# Antibody substitutions against a putative protease inhibitor

A lone tryptophan lies among the arginines and glutamates of a helical site on a putative protease inhibitor from Gammaproteobacteria, the target of this antibody Fv. All structures and binding effects described here were computed, not measured.

Target sequence: MMSIPYADNLKASKFAFQSYAALVLARQQKAPLGALREIWEHRADAASGLPLLQLGVALKTMGDATRGEEAIVLALKTPRIVMSGYGWVITVVHCATTR

Starting antibody: VH: DVQLQESGPSLVKPSQTLSLTCSVTGDSITSDSWSWIRKFPGNRLEYMGYVDVEGDASYNPSLKSRISITRDTSKNQYYLDLNSVTTEDTATYYCANSSFSYWGQGTLVTVSA VL: DIVLTQSPATLSVTPGNSVSLSCRASQSVEVFLHWYQQKSHESPRLLIKYVDILVSGIPSRFSGSGSGTDFTLSINSVETEDFGMYFCQQQYGSVYTFGGGTKLEIK

Predicted structure:
């Protein structure tokens, strides 16, 4: 488990966890759009593109294609930090999109 | 197509409450967050705050003691109330969705004795 | 609050020429910088989001660049319908803010 160096990095960890949970719940049709859009409002907290991709897929799955596409576009613009994948979204850690 | 339209008084006296309505058509207001923005004479834009998809509001701290943003989902409308106005609150007031891709036409509110 | 400073305040240009408008942030806003146009008697219109993503329906003569604290809106071959006000906006901080605007006018 990667340690969190400072308390202020908790926002990035929270966003990453919430985005992963959003994807899992959306695949089960159990992620209400209000909850997904609340996570989206904190998109500036993302430390990498993976949480944004997960949230984007969740948003699209639950019927918000507009925010979903915007999240995917933003993810592609977000610098990569090496992260462990969770198996629901191909981790774009290294080969296709790392700089 | 989503359309937004502001309505309310064009003249408000100092110390009164400025109250505006934004009517939304073409989408449900529960499907987005909705903002108020104002443009002062001299072209300065100020973000005032929003109401989210759950009906909870967030405000610019400079206005927090005076501002209230609420909604009525049955009318597909959301509202701005700005208390204790002064002539410095004279501006064109806009409603907009959270991505700022849809804006109302704007309504000029003058605060004058 | 994050202050966005736009320059110049007014830019006079002959149609057909190209221009660049500057927006500088008092601290990094990463990629959370957007551009709006407001013509006389109209509402603001979103042109570019996230520095350089052109909004659907906006002419390709508009483009954006920059990062962090320095951003540029470019208009290649200005057309008569382009005259009006241009604003940048940041959505990185807890309070969204706008720049003071650049007025684009006919020379």
């Amino acid at each position: 488990m990667m340690s969190i160096p400072y308390a202020d990095n908790l926002k990035a960890s929270k966003f990453a966890f919430q985005s992963y949970a959003a994807l899992v719940l959306a695949r089960q049709q159990k992620a209400p759009l209000g909850a997904l859009r609340e996570i989206w409002e904190h998109r500036a907290d993302a430390a990498s593109g993976l949480p944004l991709l997960q949230l984007g897929v969740a948003l699209k799955t639950m019927g918000d294609a507009t925010r979903g596409e915007e999240a995917i576009v933003l993810a592609l613009k977000t610098p990569r930090i090496v992260m462990s994948g969770y198996g629901w979204v191909i981790t774009v850690v290294h080969c296709a999109t790392t700089r | 197509d989503v359309q937004l339209q502001e309505s309310g008084p064009s003249l408000v006296k100092p110390s009164q409450t400025l109250s505006l309505t934004c009517s939304v058509t073409g989408d449900s207001i529960t499907s987005d967050s909705w903002s108020w923005i104002r443009k002062f004479p001299g072209n300065r834009l100020e973000y005032m705050g929003y109401v989210d998809v759950e009906g909870d509001a967030s405000y610019n701290p400079s206005l927090k003691s005076r501002i209230s943003i609420t909604r009525d989902t049955s009318k597909n409308q959301y509202y701005l109330d700005l208390n204790s106005v002064t002539t410095e609150d004279t501006a064109t007031y806009y409603c907009a969705n959270s991505s700022f891709s849809y804006w109302g036409q704007g309504t000029l509110v003058t605060v004058s004795a | 609050d994050i202050v966005l400073t736009q320059s110049p305040a007014t830019l006079s240009v002959t149609p057909g020429n190209s221009v660049s408008l500057s927006c500088r942030a008092s601290q990094s806003v990463e990629v959370f910088l957007h551009w709006y146009q407001q013509k006389s008697h109209e509402s603001p219109r979103l042109l570019i989001k996230y520095v350089d993503i052109l909004v659907s329906g906006i002419p390709s003569r508009f483009s954006g660049s920059g990062s962090g604290t320095d951003f540029t809106l470019s208009i290649n071959s200005v057309e008569t319908e382009d005259f009006g006000m241009y604003f940048c906006q940041q959505q990185y901080g807890s309070v969204y803010t706008f720049g003071g605007g650049t007025k684009l006018e006919i020379k």

Numbering runs sequentially along each chain. Antibody residues are marked heavy or light; all others belong to the target. Each mutant was made from, and compared with, the best design so far, called the parent sequence.

## Mutant 1

The first substitution was heavy serine 101 to aspartate, in CDR-H3, where the serine had no lasting target contact. Predicted affinity was essentially unchanged, and the parent sequence stayed. The aspartate only grazed Thr66, apparently too peripheral to matter.

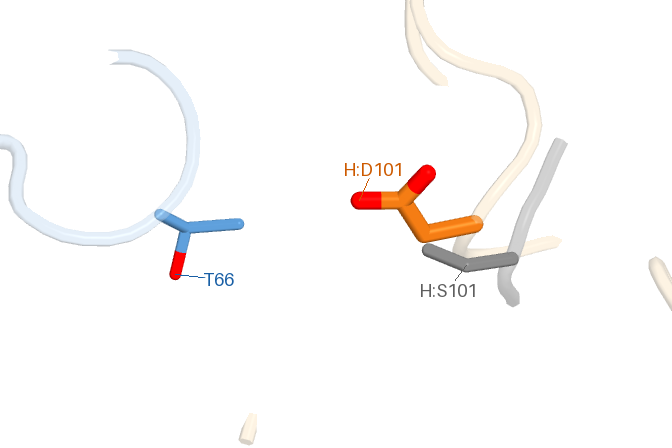
Heavy serine 101 to aspartate near Thr66, with the old side chain gray, the new one orange and target residues blue. Here and below, any dashes link polar atoms that lie close in one sampled model; a bond that most other predictions lack is treated as absent in the text.

## Mutant 2

In CDR-H1, heavy serine 33, which brushed Glu41 and Arg67, was changed to arginine. Predicted affinity rose sharply, and this became the parent sequence. The arginine lay against Glu38 and Glu41 and formed salt bridges with both, while heavy Asp27 gained one with Arg37. A long, positive side chain probably suited the paired carboxylates.

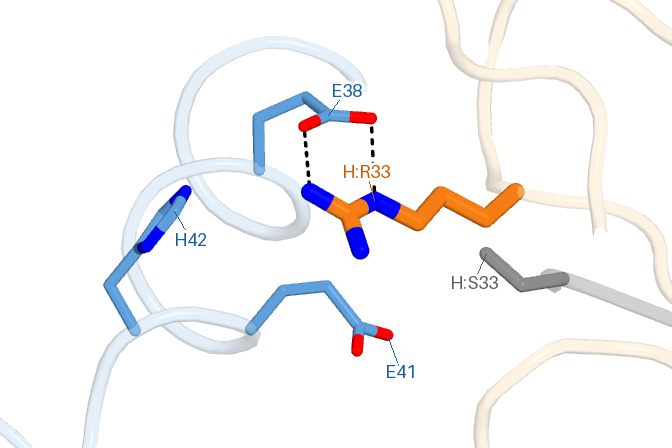
Heavy serine 33 to arginine, with Glu38, Glu41 and His42.

## Mutant 3

Light aspartate 52, the CDR-L2 salt-bridge partner of Lys77, was changed to threonine. The mutant was a poorer predicted binder. Threonine hydrogen-bonded to Lys77, but light Tyr50 stopped resting against that lysine. A neutral hydroxyl seemed an inadequate replacement for the charge.

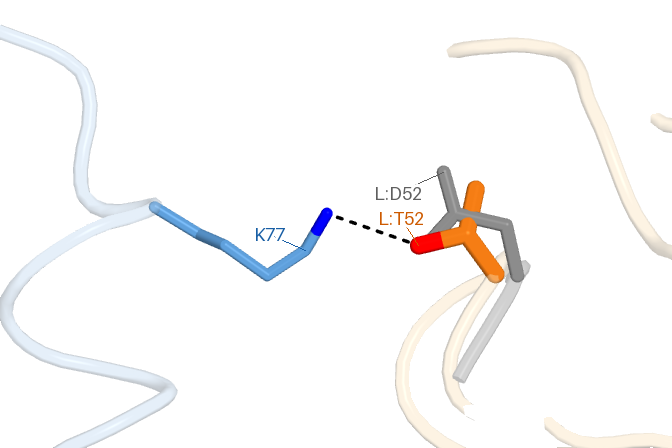
Light aspartate 52 to threonine, with Lys77.

## Mutant 4

Heavy serine 101 to aspartate was combined with two CDR-L1 substitutions, light valine 31 to leucine and light histidine 34 to tyrosine. Only the valine had touched the target, grazing Leu74. Predicted affinity fell steeply. The leucine reached Lys77 and the tyrosine hydrogen-bonded to Arg43, while the aspartate found no partner. Hydrogen bonds from heavy Val53 to Glu38 and light Tyr96 to Glu41 disappeared, possibly contributing to the loss.

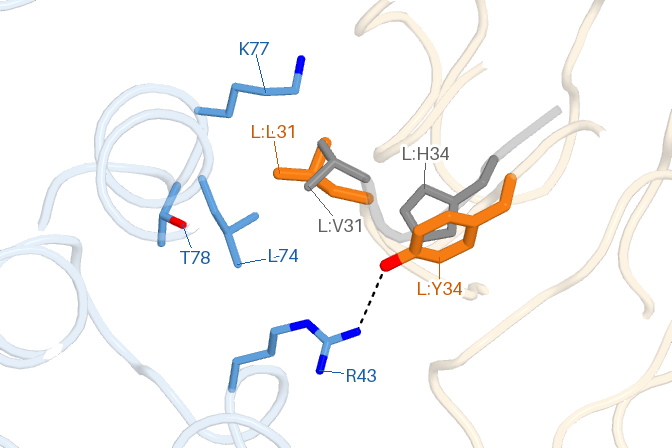
Light valine 31 to leucine and histidine 34 to tyrosine, with Arg43, Leu74 and Lys77.

## Mutant 5

Heavy arginine 33, which bridged Glu38 and Glu41, was changed to asparagine. Predicted affinity was much lower. Asparagine scarcely reached Glu41, and neighboring contacts with Arg37 and Glu38 vanished too. Like the original serine, it presumably lacked the necessary length and charge.

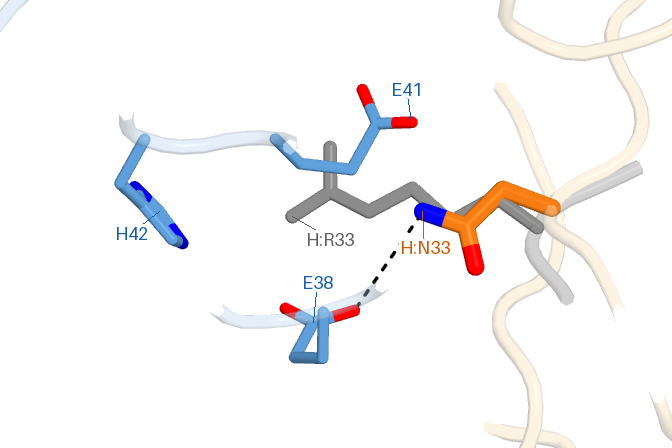
Heavy arginine 33 to asparagine, with Glu38, Glu41 and His42.

## Mutant 6

Light valine 31 to leucine and light histidine 34 to tyrosine were next tested alone, replacing a residue that skimmed Leu74 and one without a stable contact. Predicted affinity fell, though less than in mutant 4. Leucine again met Lys77 and tyrosine bonded to Arg43, so the added contacts did not explain the decline.

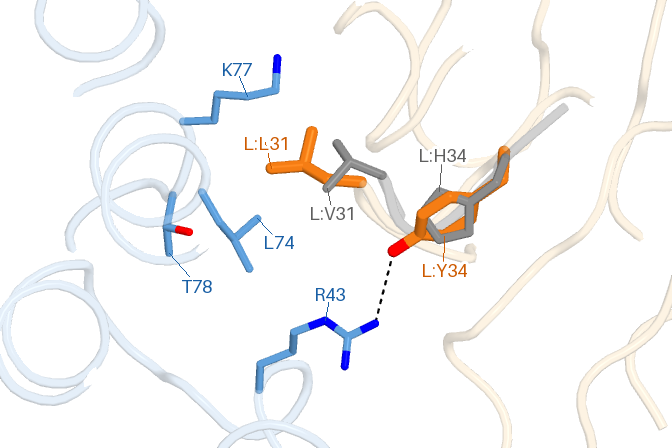
Light valine 31 to leucine and histidine 34 to tyrosine, beside Arg43, Leu74 and Lys77.

## Mutant 7

This mutant combined heavy asparagine 97 to histidine, light aspartate 52 to threonine and light glutamine 91 to isoleucine. The old residues had respectively brushed Arg67, paired with Lys77 and hydrogen-bonded to Arg43. It was a far poorer predicted binder, with no reliably modelled complex. Losing two polar interactions together may have been responsible.

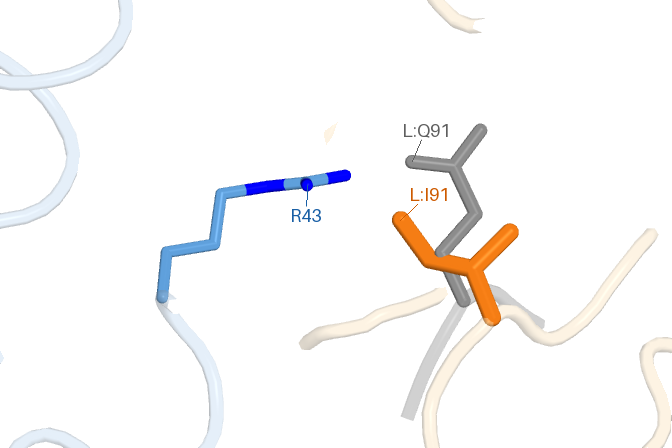
Light glutamine 91 to isoleucine near Arg43, overlaid on the parent pose.

## Mutant 8

Light tyrosine 50 to valine accompanied light aspartate 52 to threonine. The tyrosine had hydrogen-bonded to Arg43 and Glu70 and lain against Glu70, Leu74 and Lys77; the aspartate had paired with Lys77. Predicted affinity fell greatly, and the antibody could not be placed with confidence. CDR-L2 had probably lost too much of its polar hold.

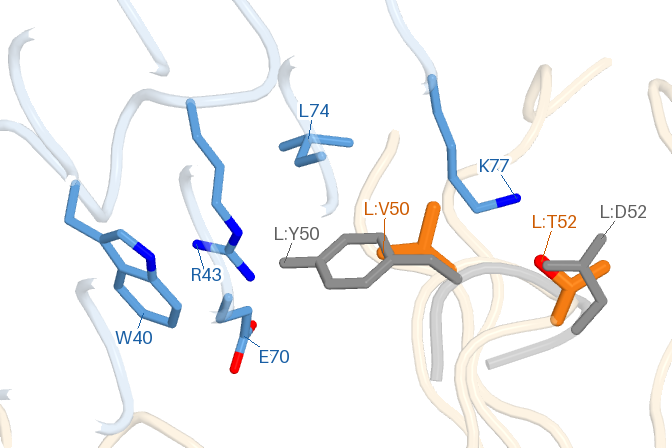
Light tyrosine 50 to valine and aspartate 52 to threonine, overlaid on the parent pose near Arg43, Glu70 and Lys77.

## Mutant 9

The heavy chain received serine 31 to tryptophan, valine 53 to isoleucine and serine 98 to histidine. Heavy Ser31 had made a backbone hydrogen bond to Arg37, heavy Val53 had contacted Gly34 and Glu38, and heavy Ser98 had bonded to Glu41. The result was a better predicted binder and became the parent sequence.

Tryptophan kept the backbone bond and covered Gly34, isoleucine lay against Gly34 and Glu38, and histidine just reached Glu41. The heavy Asp27 salt bridge was lost, as was an unfavorable approach of heavy Asp52 to Glu38. Less repulsion or fuller packing may have helped, but no single substitution could be credited.

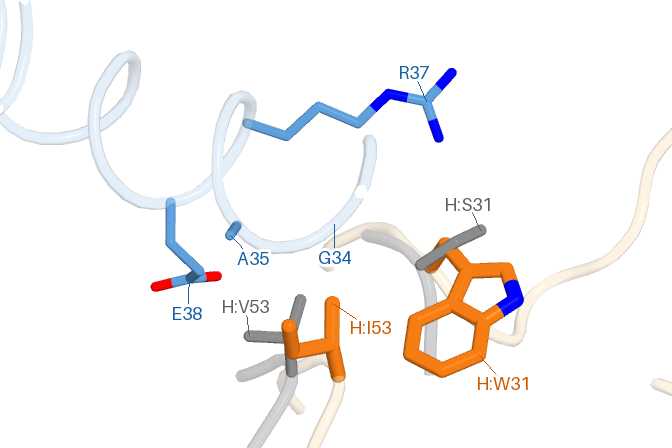
Heavy valine 53 to isoleucine and serine 31 to tryptophan, with Gly34, Arg37 and Glu38.

## Mutant 10

Heavy isoleucine 53 to valine was joined by light phenylalanine 32 to valine and light aspartate 52 to glutamate. The isoleucine had covered Gly34 and Glu38, the phenylalanine had covered Arg43, Ala44 and Leu74, and the aspartate had paired with Lys77. Predicted affinity was far lower, and no dependable pose emerged. Removing the aromatic ring was a plausible but unisolated cause.

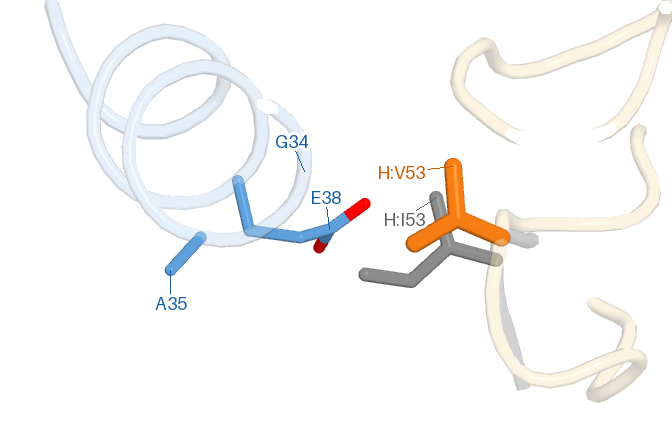
Heavy isoleucine 53 to valine near Gly34 and Glu38, overlaid on the parent pose.

## Mutant 11

Light tyrosine 50 to valine was now tested alone, at the position contacting Arg43, Glu70, Leu74 and Lys77. Predicted affinity fell. Valine still touched the last three but made no hydrogen bonds, suggesting that tyrosine supplied more than a nonpolar surface.

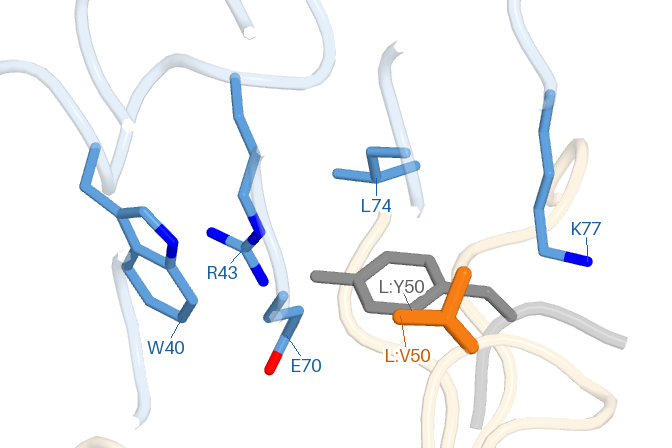
Light tyrosine 50 to valine, with Arg43, Glu70, Leu74 and Lys77.

## Mutant 12

Heavy tryptophan 31 to serine was paired with light isoleucine 53 to serine. The tryptophan had contacted Gly34 and Arg37, and the isoleucine Val73 and Lys77. Predicted affinity was higher, making this the parent sequence.

Heavy Ser31 kept the backbone bond to Arg37, and light Ser53 hydrogen-bonded to Lys77, although light Val31 and Tyr50 each lost a contact with that lysine. Heavy Asp27 regained its salt bridge, and heavy His98 bonded to Glu41. These polar gains may have outweighed the lost packing.

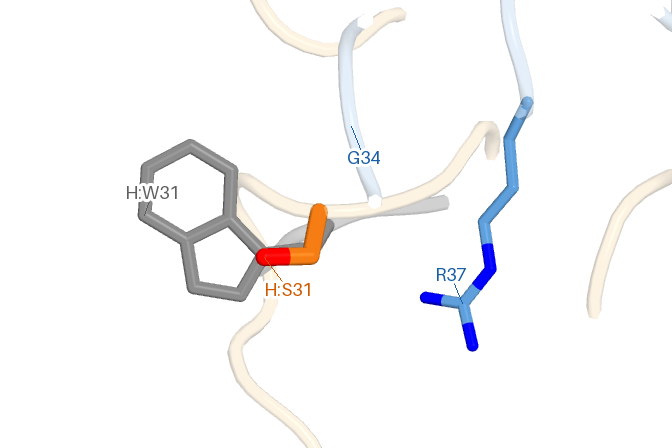
Heavy tryptophan 31 to serine, with Gly34 and Arg37.

## Mutant 13

Heavy histidine 98, which lay against Glu41 and hydrogen-bonded to it, was changed to tyrosine. A poorer predicted binder resulted. Tyrosine kept the packing but not the bond, and heavy Arg33 lost its salt bridge to Glu41. The larger ring probably disturbed this network.

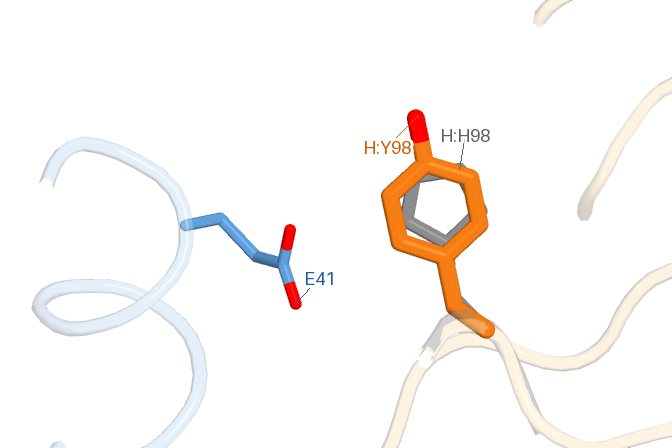
Heavy histidine 98 to tyrosine, with Glu41.

## Mutant 14

The substitutions were heavy arginine 33 to tyrosine, light phenylalanine 32 to serine and light serine 53 to glutamate. The old residues had respectively bridged Glu38 and Glu41, covered Arg43, Ala44 and Leu74, and bonded to Lys77. Predicted affinity fell sharply. In an altered pose, the tyrosine met Asp64, Thr66 and Arg67, the serine grazed Leu74, and the glutamate paired with Lys77. That salt bridge apparently could not offset two lost anchors.

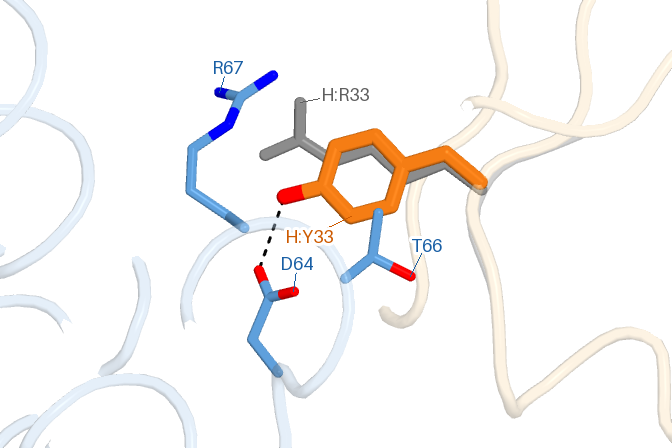
Heavy arginine 33 to tyrosine near Asp64, Thr66 and Arg67, with the old antibody overlaid on the new pose.

## Mutant 15

Heavy aspartate 32 to arginine came with light tyrosine 96 to lysine. The aspartate had paired with Arg67 and lain near Arg37 and Glu41; the tyrosine had skimmed Glu41 and Arg43. This was a much poorer predicted binder. The new arginine faced Arg37 and Arg67, the lysine found no partner, and heavy Asp27, Arg33 and His98 each lost a polar interaction. Charge repulsion was a likely contributor.

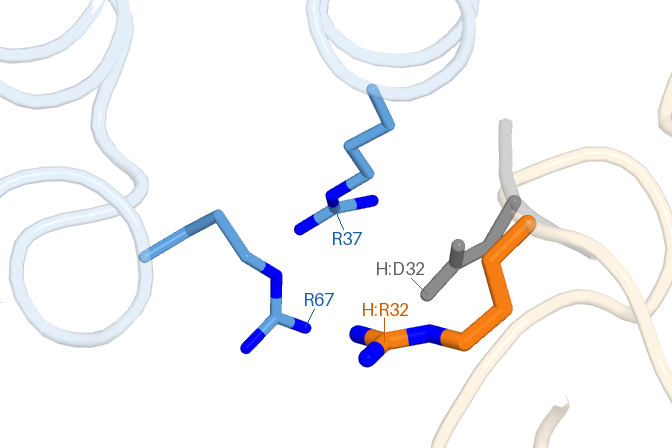
Heavy aspartate 32 to arginine, with Arg37 and Arg67.

## Mutant 16

Heavy serine 99, nestled against Trp40 and Arg67, was changed to phenylalanine. Predicted affinity was lower. The ring added contacts with Thr66 and Glu70, but heavy His98 and light Ser53 lost their hydrogen bonds. Its bulk may have displaced the interface.

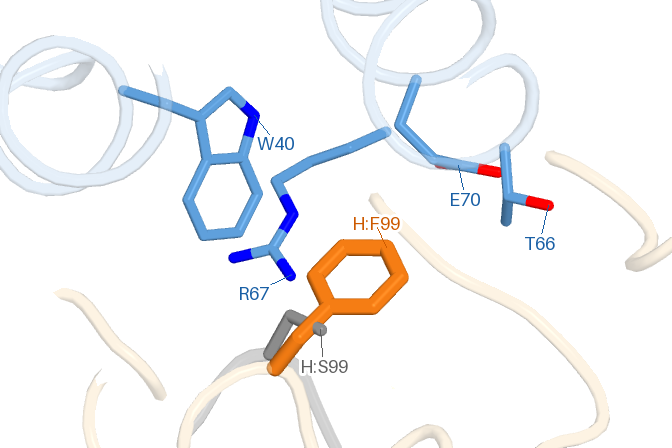
Heavy serine 99 to phenylalanine, with Trp40, Thr66, Arg67 and Glu70.

## Mutant 17

Heavy serine 99 to glycine and light aspartate 52 to alanine altered the residues meeting Trp40 and Arg67, and Lys77, respectively. Predicted affinity fell heavily, leaving the binding geometry uncertain. The missing salt bridge and a looser CDR-H3 could both have contributed.

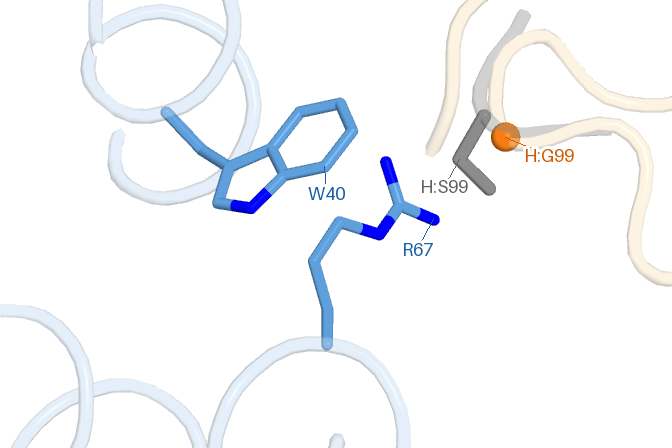
Heavy serine 99 to glycine near Trp40 and Arg67, overlaid on the parent pose.

## Mutant 18

Heavy aspartate 32 to tyrosine was combined with heavy isoleucine 53 to serine. The aspartate had paired with Arg67, and the isoleucine had covered Gly34 and Glu38. The mutant was a poorer predicted binder. Tyrosine hydrogen-bonded to Arg37 and serine to Glu38, but the heavy Asp32 and Asp27 salt bridges disappeared, heavy His98 left Glu41, and heavy Asp52 again neared Glu38. The new bonds seemed insufficient compensation.

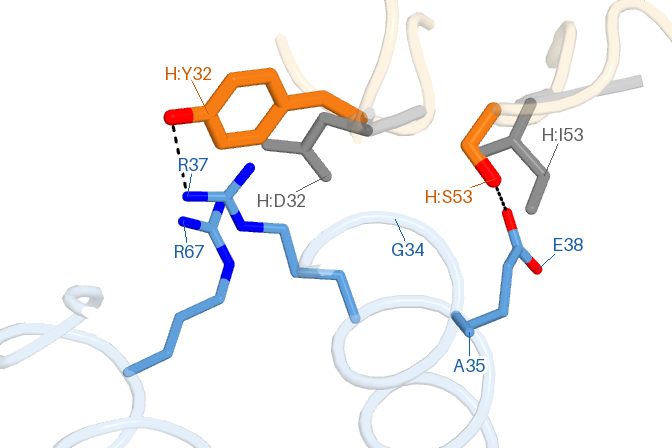
Heavy aspartate 32 to tyrosine and isoleucine 53 to serine, with Gly34, Arg37, Glu38 and Arg67.

## What the target favored

Mutant 12 was the best design, with a confidently modelled interface and far higher predicted affinity than the start. It carried heavy Arg33, Ile53 and His98, and light Ser53.

Final antibody: VH: DVQLQESGPSLVKPSQTLSLTCSVTGDSITSDRWSWIRKFPGNRLEYMGYVDIEGDASYNPSLKSRISITRDTSKNQYYLDLNSVTTEDTATYYCANHSFSYWGQGTLVTVSA VL: DIVLTQSPATLSVTPGNSVSLSCRASQSVEVFLHWYQQKSHESPRLLIKYVDSLVSGIPSRFSGSGSGTDFTLSINSVETEDFGMYFCQQQYGSVYTFGGGTKLEIK

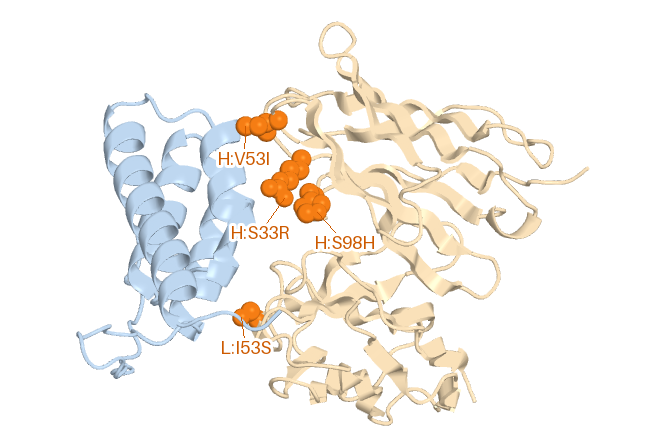
The final complex, with the target pale blue, the antibody pale orange and side chains differing from the start as orange spheres.

The predictions favored matching charges across the site. Single substitutions supported heavy Arg33 against Glu38 and Glu41, light Asp52 against Lys77, and the hydrogen-bonding ring of light Tyr50 at Arg43 and Glu70. They also preferred histidine to tyrosine at heavy 98, beside Glu41, and serine to phenylalanine at heavy 99, beside Trp40.

Less directly, combined substitutions favored heavy Asp32 facing Arg67, heavy Ile53 over Gly34, aromatic light Phe32 over Ala44 and Leu74, and polar light Gln91 and Ser53 at Arg43 and Lys77. The predictions argued against positive charge near Arg37 and Arg67, against trading salt bridges for neutral hydrogen bonds, and against bulk that added contacts at the expense of the polar network around Glu41.